The starting design is a 121-residue nanobody against an EthD family reductase from Actinomycetes. Its CDR2 loop sits at an acidic stretch of helix, while CDR3 reaches between the target's helices and strands. All effects on binding are estimated from modeled structures, and neither the effects nor the structures have been tested experimentally.

Target: MTVKLMVLYTQPVDGDAFDEHYLGVHAPLVEAVPGLQRWESARVSGAADGGESTFHRVAELYFTDMESLEAALGSDEGRATGRDYRQIAPPGSRMFIAALDE

Starting nanobody: AVQLQASGGGFVQPGGSLRLSCAASGFSISNYAMGWFRQAPGKEREFVSSIMRRGEYTNYADSVKGRFTISRDNSKNTVYLQMNSLRAEDTATYYCAKLVIDEYNGWHLYWGQGTQVTVSS

In silico complex, binder last:
Amino acid sequence: MTVKLMVLYTQPVDGDAFDEHYLGVHAPLVEAVPGLQRWESARVSGAADGGESTFHRVAELYFTDMESLEAALGSDEGRATGRDYRQIAPPGSRMFIAALDE
Amino acid sequence: AVQLQASGGGFVQPGGSLRLSCAASGFSISNYAMGWFRQAPGKEREFVSSIMRRGEYTNYADSVKGRFTISRDNSKNTVYLQMNSLRAEDTATYYCAKLVIDEYNGWHLYWGQGTQVTVSS
Repeated sequence: MTVKLMVLYTQPVDGDAFDEHYLGVHAPLVEAVPGLQRWESARVSGAADGGESTFHRVAELYFTDMESLEAALGSDEGRATGRDYRQIAPPGSRMFIAALDE
Repeated sequence: AVQLQASGGGFVQPGGSLRLSCAASGFSISNYAMGWFRQAPGKEREFVSSIMRRGEYTNYADSVKGRFTISRDNSKNTVYLQMNSLRAEDTATYYCAKLVIDEYNGWHLYWGQGTQVTVSS
């Protein structure tokens, strides 16, 4: 059963500086994670009501199953990604795991 | 308090065997992927083996594959590492770890106390 790790980053002090680090440092770390089937990240353009969103950026990482996700996060590459997450994630950022319907 | 206590280390001759144990307290290992790591003097801590929460899947570093076996006994809240055909290169402090995936703090390994394994003639 395919699963995904969803990461929601709250608004940082400087969104452009956050994205510079994210795209230049964090994204390459994610790309190195073993067993990653595919992933997407996007800068939030706004809240649905036209106002400012609570969140700045969303990422979705796809794995074959929960065991693949756990192995990936526990790998050297996954731990490096996790360390960078803890350095950059603004307060209130969240992550959760969802199983894809099928 | 959450604790992971590794034990079972010692002196052994090359070709010998040891069985390491990691007793958990303050949480149930049945909810976590668990693993073993090791650190030789002057070197970085490296992955040895992991076992998923249900015990269906295991992973091993290439250097130990075929010689080491990880297992878990959830009823005893304990993870084991059976180490066979030991070599001098296996000399290290061995650490038990759990993978924590937290909604707010991300993922990381929580490390237990280590146990020394020395392989020497």

Numbering is sequential along each chain, not by an antibody scheme. CDR2 faces target Glu67 and Glu70, CDR3 meets a patch around target Leu73 and Met95, and framework Phe37 rests against target Arg79. Each step is compared with the baseline, the best design up to that point.

Step 1 is Glu56→His/Trp107→Leu. In CDR2, Glu56 lies near the like-charged target Glu67. In CDR3, Trp107 nestles among target Leu5, Leu73, Gly78, Thr81, Gly82 and Met95, hydrogen bonding to the backbone of Leu73 and Gly78. The predicted effect is negative, and neither mutation is kept. No reliable binding pose emerges, possibly because leucine cannot fill the space that tryptophan occupied.

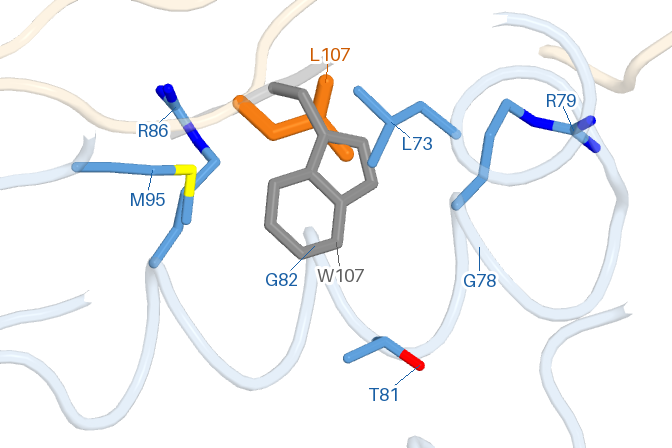
Trp107→Leu, with the old side chain gray, the new one orange, and target residues including Leu73, Gly78 and Met95 blue. Each close-up shows one of several predicted models, with close polar atoms joined by dashes; a bond that most other predictions lack is treated as absent in the text.

Step 2, Met52→Ser, changes a CDR2 residue lying against target Glu67 and Glu70. Predicted affinity increases greatly, and this variant becomes the baseline. Ser52 hydrogen bonds to Glu67, binder Arg53 gains contact with target Met66 and Glu67, and framework Phe47 reaches target Arg79. The small polar side chain probably lets the loop settle closer to the helix.

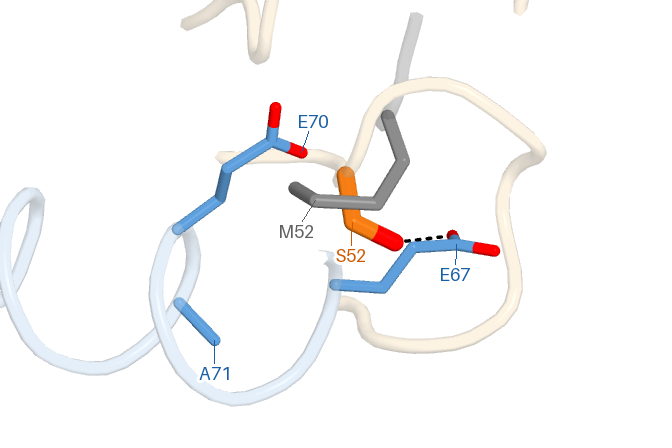
Met52→Ser beside target Glu67, Glu70 and Ala71.

In step 3, Arg53→Asn/Asp102→Thr, the arginine being replaced touches target Met66 and Glu67 and forms a salt bridge with Glu70, whereas Asp102 only grazes target Met95. The pair is predicted to be strongly deleterious and is dropped. Asn53 retains only the Glu67 contact and Thr102 stays peripheral, so losing the hold on Glu70 is the likeliest cause.

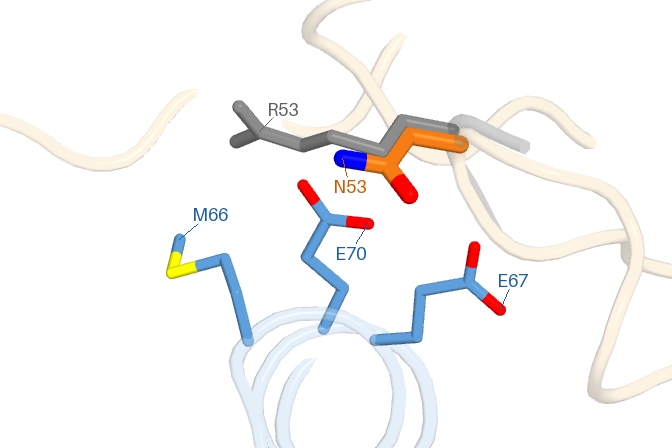
Arg53→Asn with target Met66, Glu67 and Glu70.

Step 4 introduces Gly106→Tyr/Trp107→Lys. Gly106 lightly brushes target Tyr85 and Met95, next to the pocket holding Trp107. The change is computed to be unfavorable, and the baseline stands. The nanobody shifts: Tyr106 meets target Leu73, Lys107 finds no lasting partner, and Phe37 leaves target Arg79. A charged amine probably suits this largely nonpolar pocket poorly, although the added tyrosine may also displace the loop.

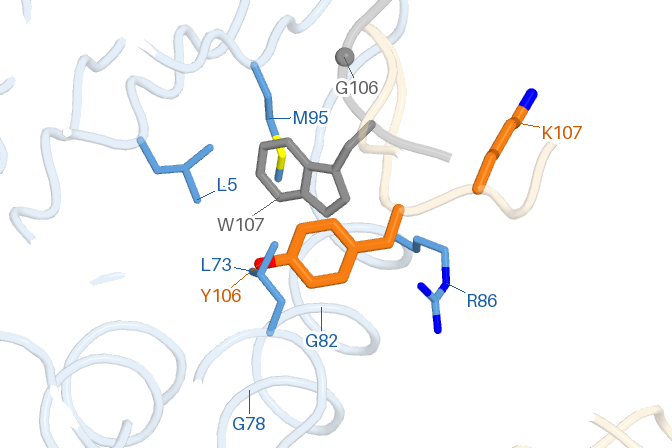
Gly106→Tyr/Trp107→Lys near target Leu73, Gly78 and Met95, with the old binder superposed on the new pose.

Step 5 is Ser52→Asp/Ile101→Val. Ser52 bonds to target Glu67, and Ile101 leans on target Leu73 and Ile97. Predicted affinity decreases sharply, so both mutations are discarded. The variant cannot be placed on the target with confidence. Aspartate may repel Glu67 and the shorter valine may loosen hydrophobic packing, but their effects cannot be separated.

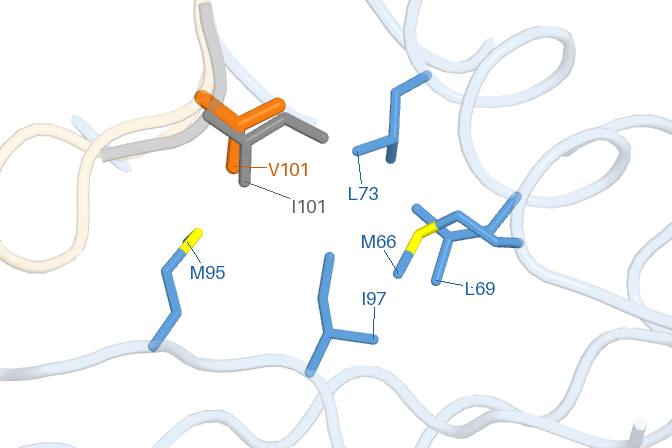
Ile101→Val among target Leu73, Met95 and Ile97.

Step 6, Ser52→Gln, alters the same partner of target Glu67 on its own. This is predicted to be highly damaging, and serine stays. Gln52 still hydrogen bonds to Glu67, but Phe37 and Phe47 lose target Arg79, and Arg53 loses target Met66. Polarity alone thus seems insufficient: a long side chain here, like the earlier methionine, probably props the surfaces apart.

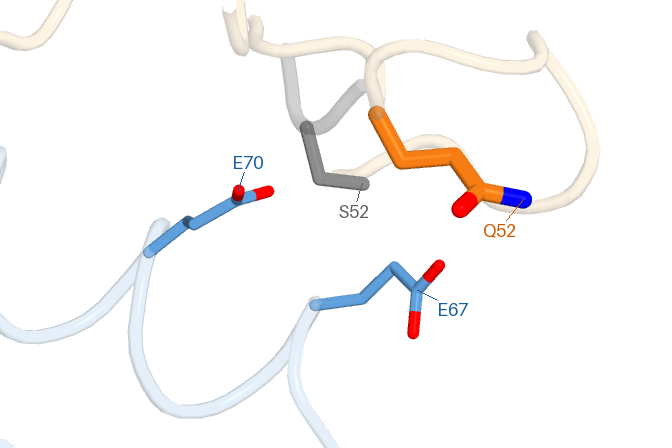
Ser52→Gln next to target Glu67 and Glu70.

Step 7 brings Glu56→Ser/Asn105→Glu. Glu56 now bonds to target Glu67 through its backbone while holding its charge near target Asp65 and Glu67; Asn105 skims target Tyr85 and Arg86. The predicted effect is positive, and both mutations enter the baseline. Ser56 keeps the backbone bond and adds one from its hydroxyl to Glu67, while Glu105 remains marginal. That bond and reduced repulsion plausibly explain the gain, though neither mutation is tested alone.

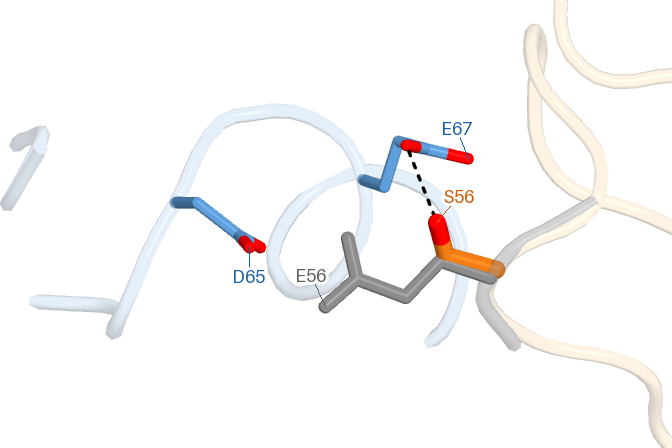
Glu56→Ser facing target Asp65 and Glu67.

Step 8, Arg54→Asn, replaces a residue that holds target Glu67 by a salt bridge and a backbone hydrogen bond. Predicted affinity decreases, and arginine is retained. Asn54 hydrogen bonds to Glu67, but the bonds from binder Ser52, Gly55 and the Ser56 backbone disappear. Arginine apparently both complements the charge and helps organize the loop around it.

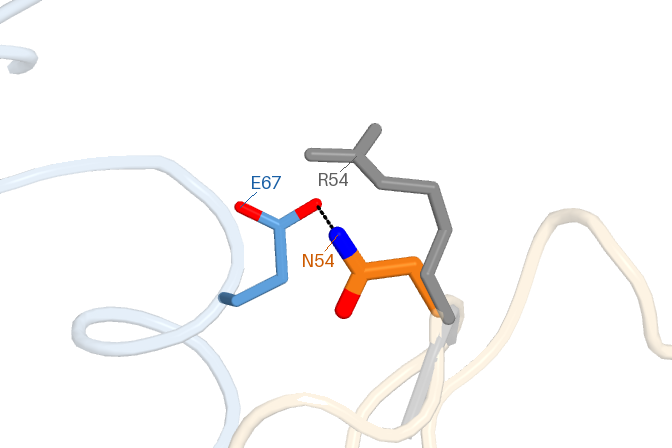
Arg54→Asn at target Glu67.

In step 9, Tyr32→Ile/Tyr57→Arg, the CDR1 tyrosine scarcely reaches target Glu70, while Tyr57 lies across target Glu67, Ser68 and Ala71. The combination is computed to be very unfavorable and is set aside. Ile32 has no stable contact. Arg57 forms a salt bridge with target Asp65 but leaves Ala71, and the Gly55 and Ser56 backbones release Glu67. The new charge pair seems not to compensate for the disturbed loop.

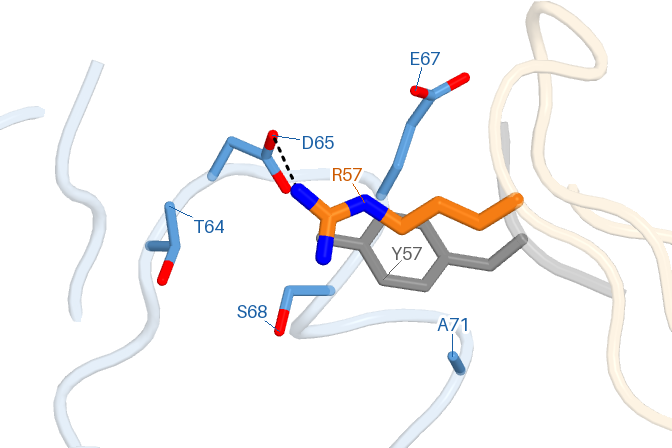
Tyr57→Arg with target Asp65, Glu67, Ser68 and Ala71.

Step 10 is Arg53→Trp/Gly55→Tyr. Arg53 pairs with target Glu70, and the Gly55 backbone bonds to target Glu67. The predicted effect is strongly negative, leaving the baseline unchanged. Trp53 hydrogen bonds to Glu70 without a salt bridge, Tyr55 hardly meets Glu67, and Ser52 and Arg54 lose hydrogen bonds to it. The bulky rings probably distort a turn that benefits from glycine's flexibility.

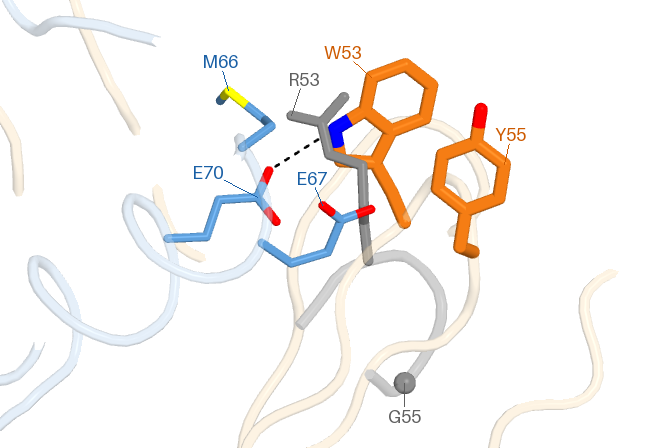
Arg53→Trp/Gly55→Tyr beside target Met66, Glu67 and Glu70.

Step 11, Tyr104→Phe, removes the hydroxyl from a CDR3 ring resting on target Arg94. The mutation is predicted to be neutral and is not adopted. Phe104 makes the same contact, suggesting that the hydroxyl contributes little.

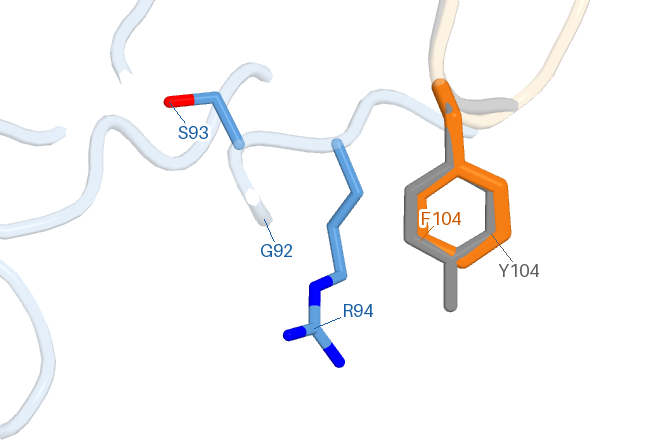
Tyr104→Phe near target Gly92, Ser93 and Arg94.

Step 12, Ser52→Lys/Gly55→Tyr, changes residues that both hydrogen bond to target Glu67. Predicted affinity decreases steeply, and neither change is kept. Modeling yields no dependable pose. Although lysine complements the target's charge, its length probably crowds position 52, and Tyr55 may add strain.

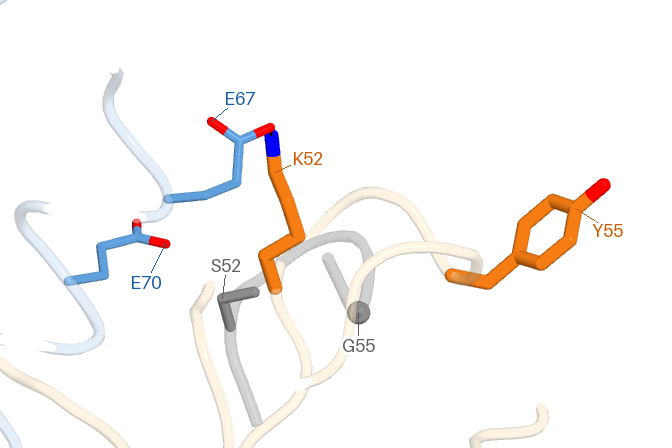
Ser52→Lys/Gly55→Tyr with target Glu67 and Glu70.

Step 13 applies Arg54→Ser/Tyr57→Lys to the arginine paired with target Glu67 and the ring covering target Glu67, Ser68 and Ala71. The pair is predicted to be deleterious and is dropped. Ser54 makes only faint contact with Glu67, Lys57 misses Ala71, and neighboring Arg53 loses part of its hold on the helix. Both the missing salt bridge and the missing ring may loosen CDR2.

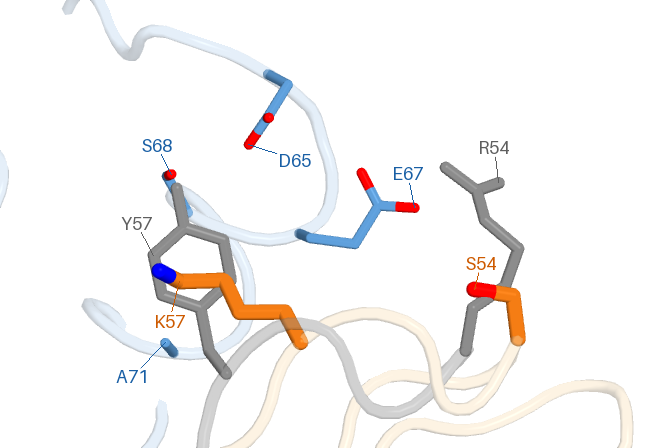
Arg54→Ser/Tyr57→Lys alongside target Asp65, Glu67, Ser68 and Ala71.

In step 14, Ser56→Arg replaces a residue bonded to target Glu67 through hydroxyl and backbone. It is predicted to be tolerated, with no clear gain, so Ser56 remains. Arg56 preserves the backbone bond and forms a salt bridge with target Asp65, which may roughly offset the lost hydroxyl bond.

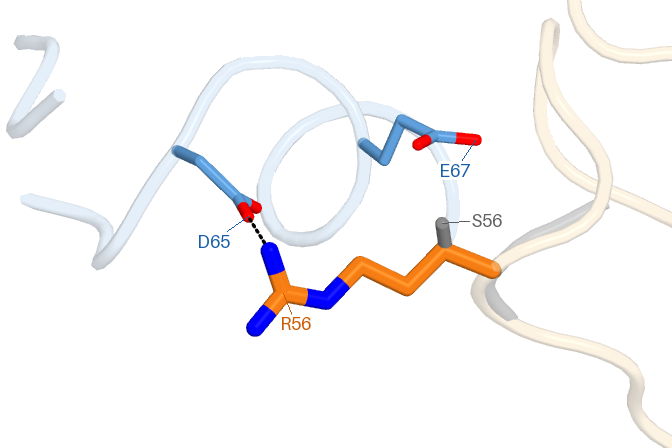
Ser56→Arg near target Asp65 and Glu67.

Step 15 is Tyr57→Trp/Tyr104→Asp. Tyr57 spans target Glu67, Ser68 and Ala71, and Tyr104 lies against target Arg94. The change is computed to be highly unfavorable, and both tyrosines stay. Trp57 touches the same residues and Asp104 forms a salt bridge with Arg94, while Ser56 loses its packing against Glu67. These contacts do not explain so large a decline.

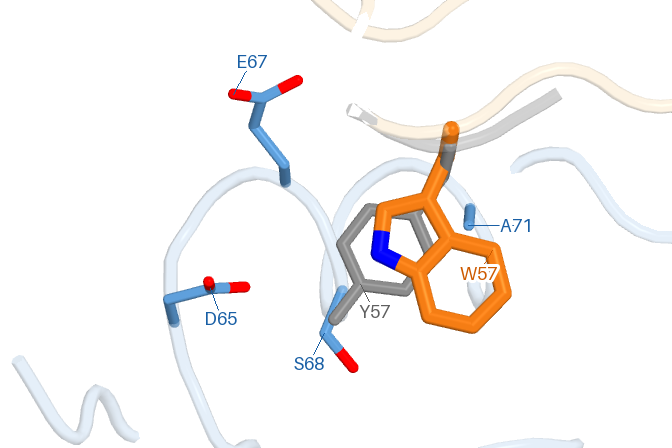
Tyr57→Trp with target Asp65, Glu67, Ser68 and Ala71.

Step 16, Ser56→Thr, adds a methyl group beside the hydroxyl that bonds to target Glu67. Predicted affinity is essentially unchanged, and the baseline holds. Thr56 reproduces the serine's contacts, so this position appears to have room to spare.

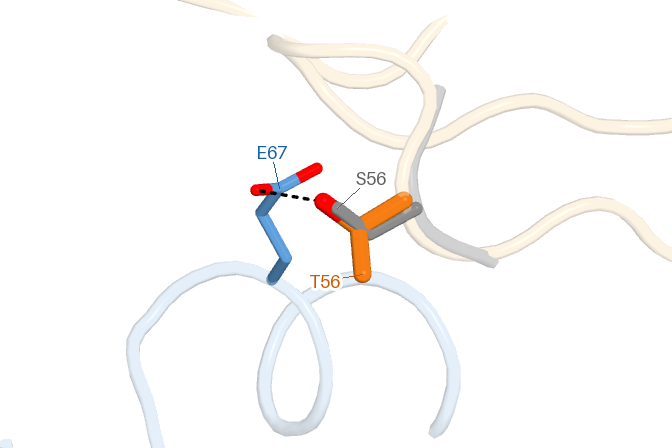
Ser56→Thr at target Glu67.

Step 17 introduces Glu103→Pro/Trp107→Phe. Glu103 pairs backbone to backbone with target Met95, and Trp107 fills the adjoining pocket. The mutations are predicted to be severely damaging and are discarded. Pro103 keeps the backbone bond. Phe107 stays in the pocket but loses target Leu5 and the hydrogen bonds to target Leu73, Gly78 and Arg86. Tryptophan's size and ring NH therefore probably matter, although proline may also constrain the loop.

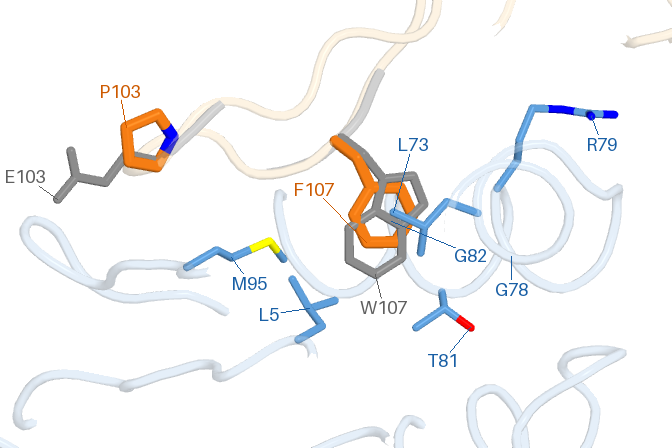
Glu103→Pro/Trp107→Phe among target Leu5, Leu73, Gly78 and Met95.

Step 18 is Ser50→Gly/Leu109→Phe. Ser50 has no persistent target contact, and Leu109 in CDR3 touches target Arg79. The pair is predicted to be beneficial and joins the baseline. Phe109 contacts target Gly74 as well as Arg79, Phe37 loses Arg79, and Gly50 remains off the interface. The broader ring may cover the surface better, though an indirect contribution from glycine cannot be excluded.

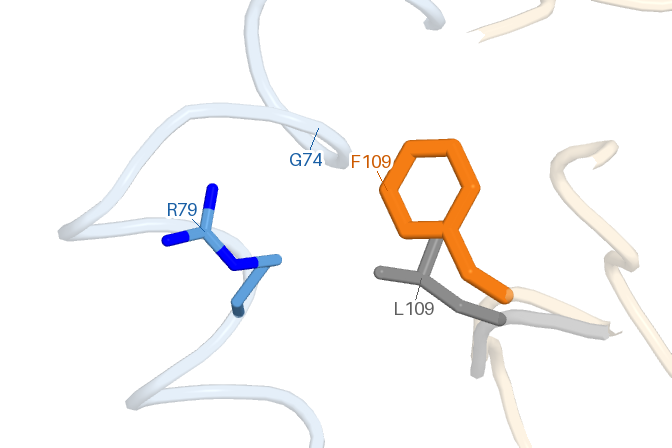
Leu109→Phe beside target Gly74 and Arg79.

The best design overall carries Ser50→Gly/Met52→Ser/Glu56→Ser/Asn105→Glu/Leu109→Phe. Its predicted binding is far better than that of the starting design, and its interface is modeled with confidence.

Final nanobody: AVQLQASGGGFVQPGGSLRLSCAASGFSISNYAMGWFRQAPGKEREFVSGISRRGSYTNYADSVKGRFTISRDNSKNTVYLQMNSLRAEDTATYYCAKLVIDEYEGWHFYWGQGTQVTVSS

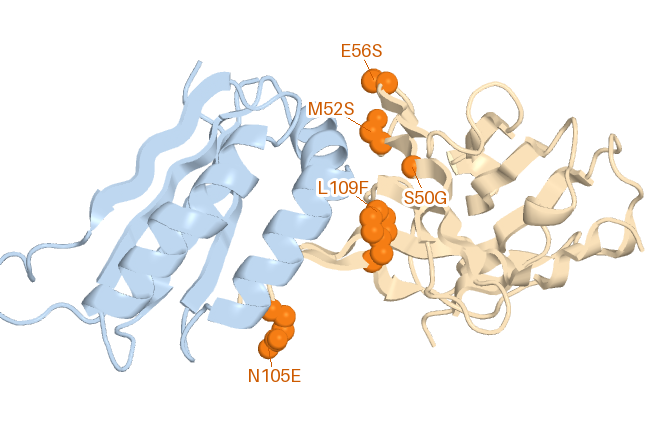
The whole final complex, with the target pale blue, the binder pale orange, and side chains that differ from the start as orange spheres.

The predictions favor a CDR2 that wraps closely around target Glu67 and answers the helix's negative charge. That means a small serine at 52, arginines at 53 and 54 for target Glu70 and Glu67, glycine at 55 and tyrosine at 57. Position 56 is more permissive: serine, threonine and arginine fare alike, while an acid seems less suitable.

In CDR3, they favor tryptophan at 107, whose large ring both fills the pocket by target Leu73 and Met95 and donates a hydrogen bond. Every variant lacking it has weaker predicted binding, though each carries another mutation too. Supporting it are hydrophobic Ile101, the backbone of residue 103, tyrosine or phenylalanine at 104 against target Arg94, and probably phenylalanine at 109 against target Gly74 and Arg79. The models argue against long or acidic side chains at 52, bulk at 55, removal of either CDR2 arginine, and smaller or charged residues at 107. New salt bridges at the rim, to target Asp65 or Arg94, come with no predicted gain in any variant that forms them.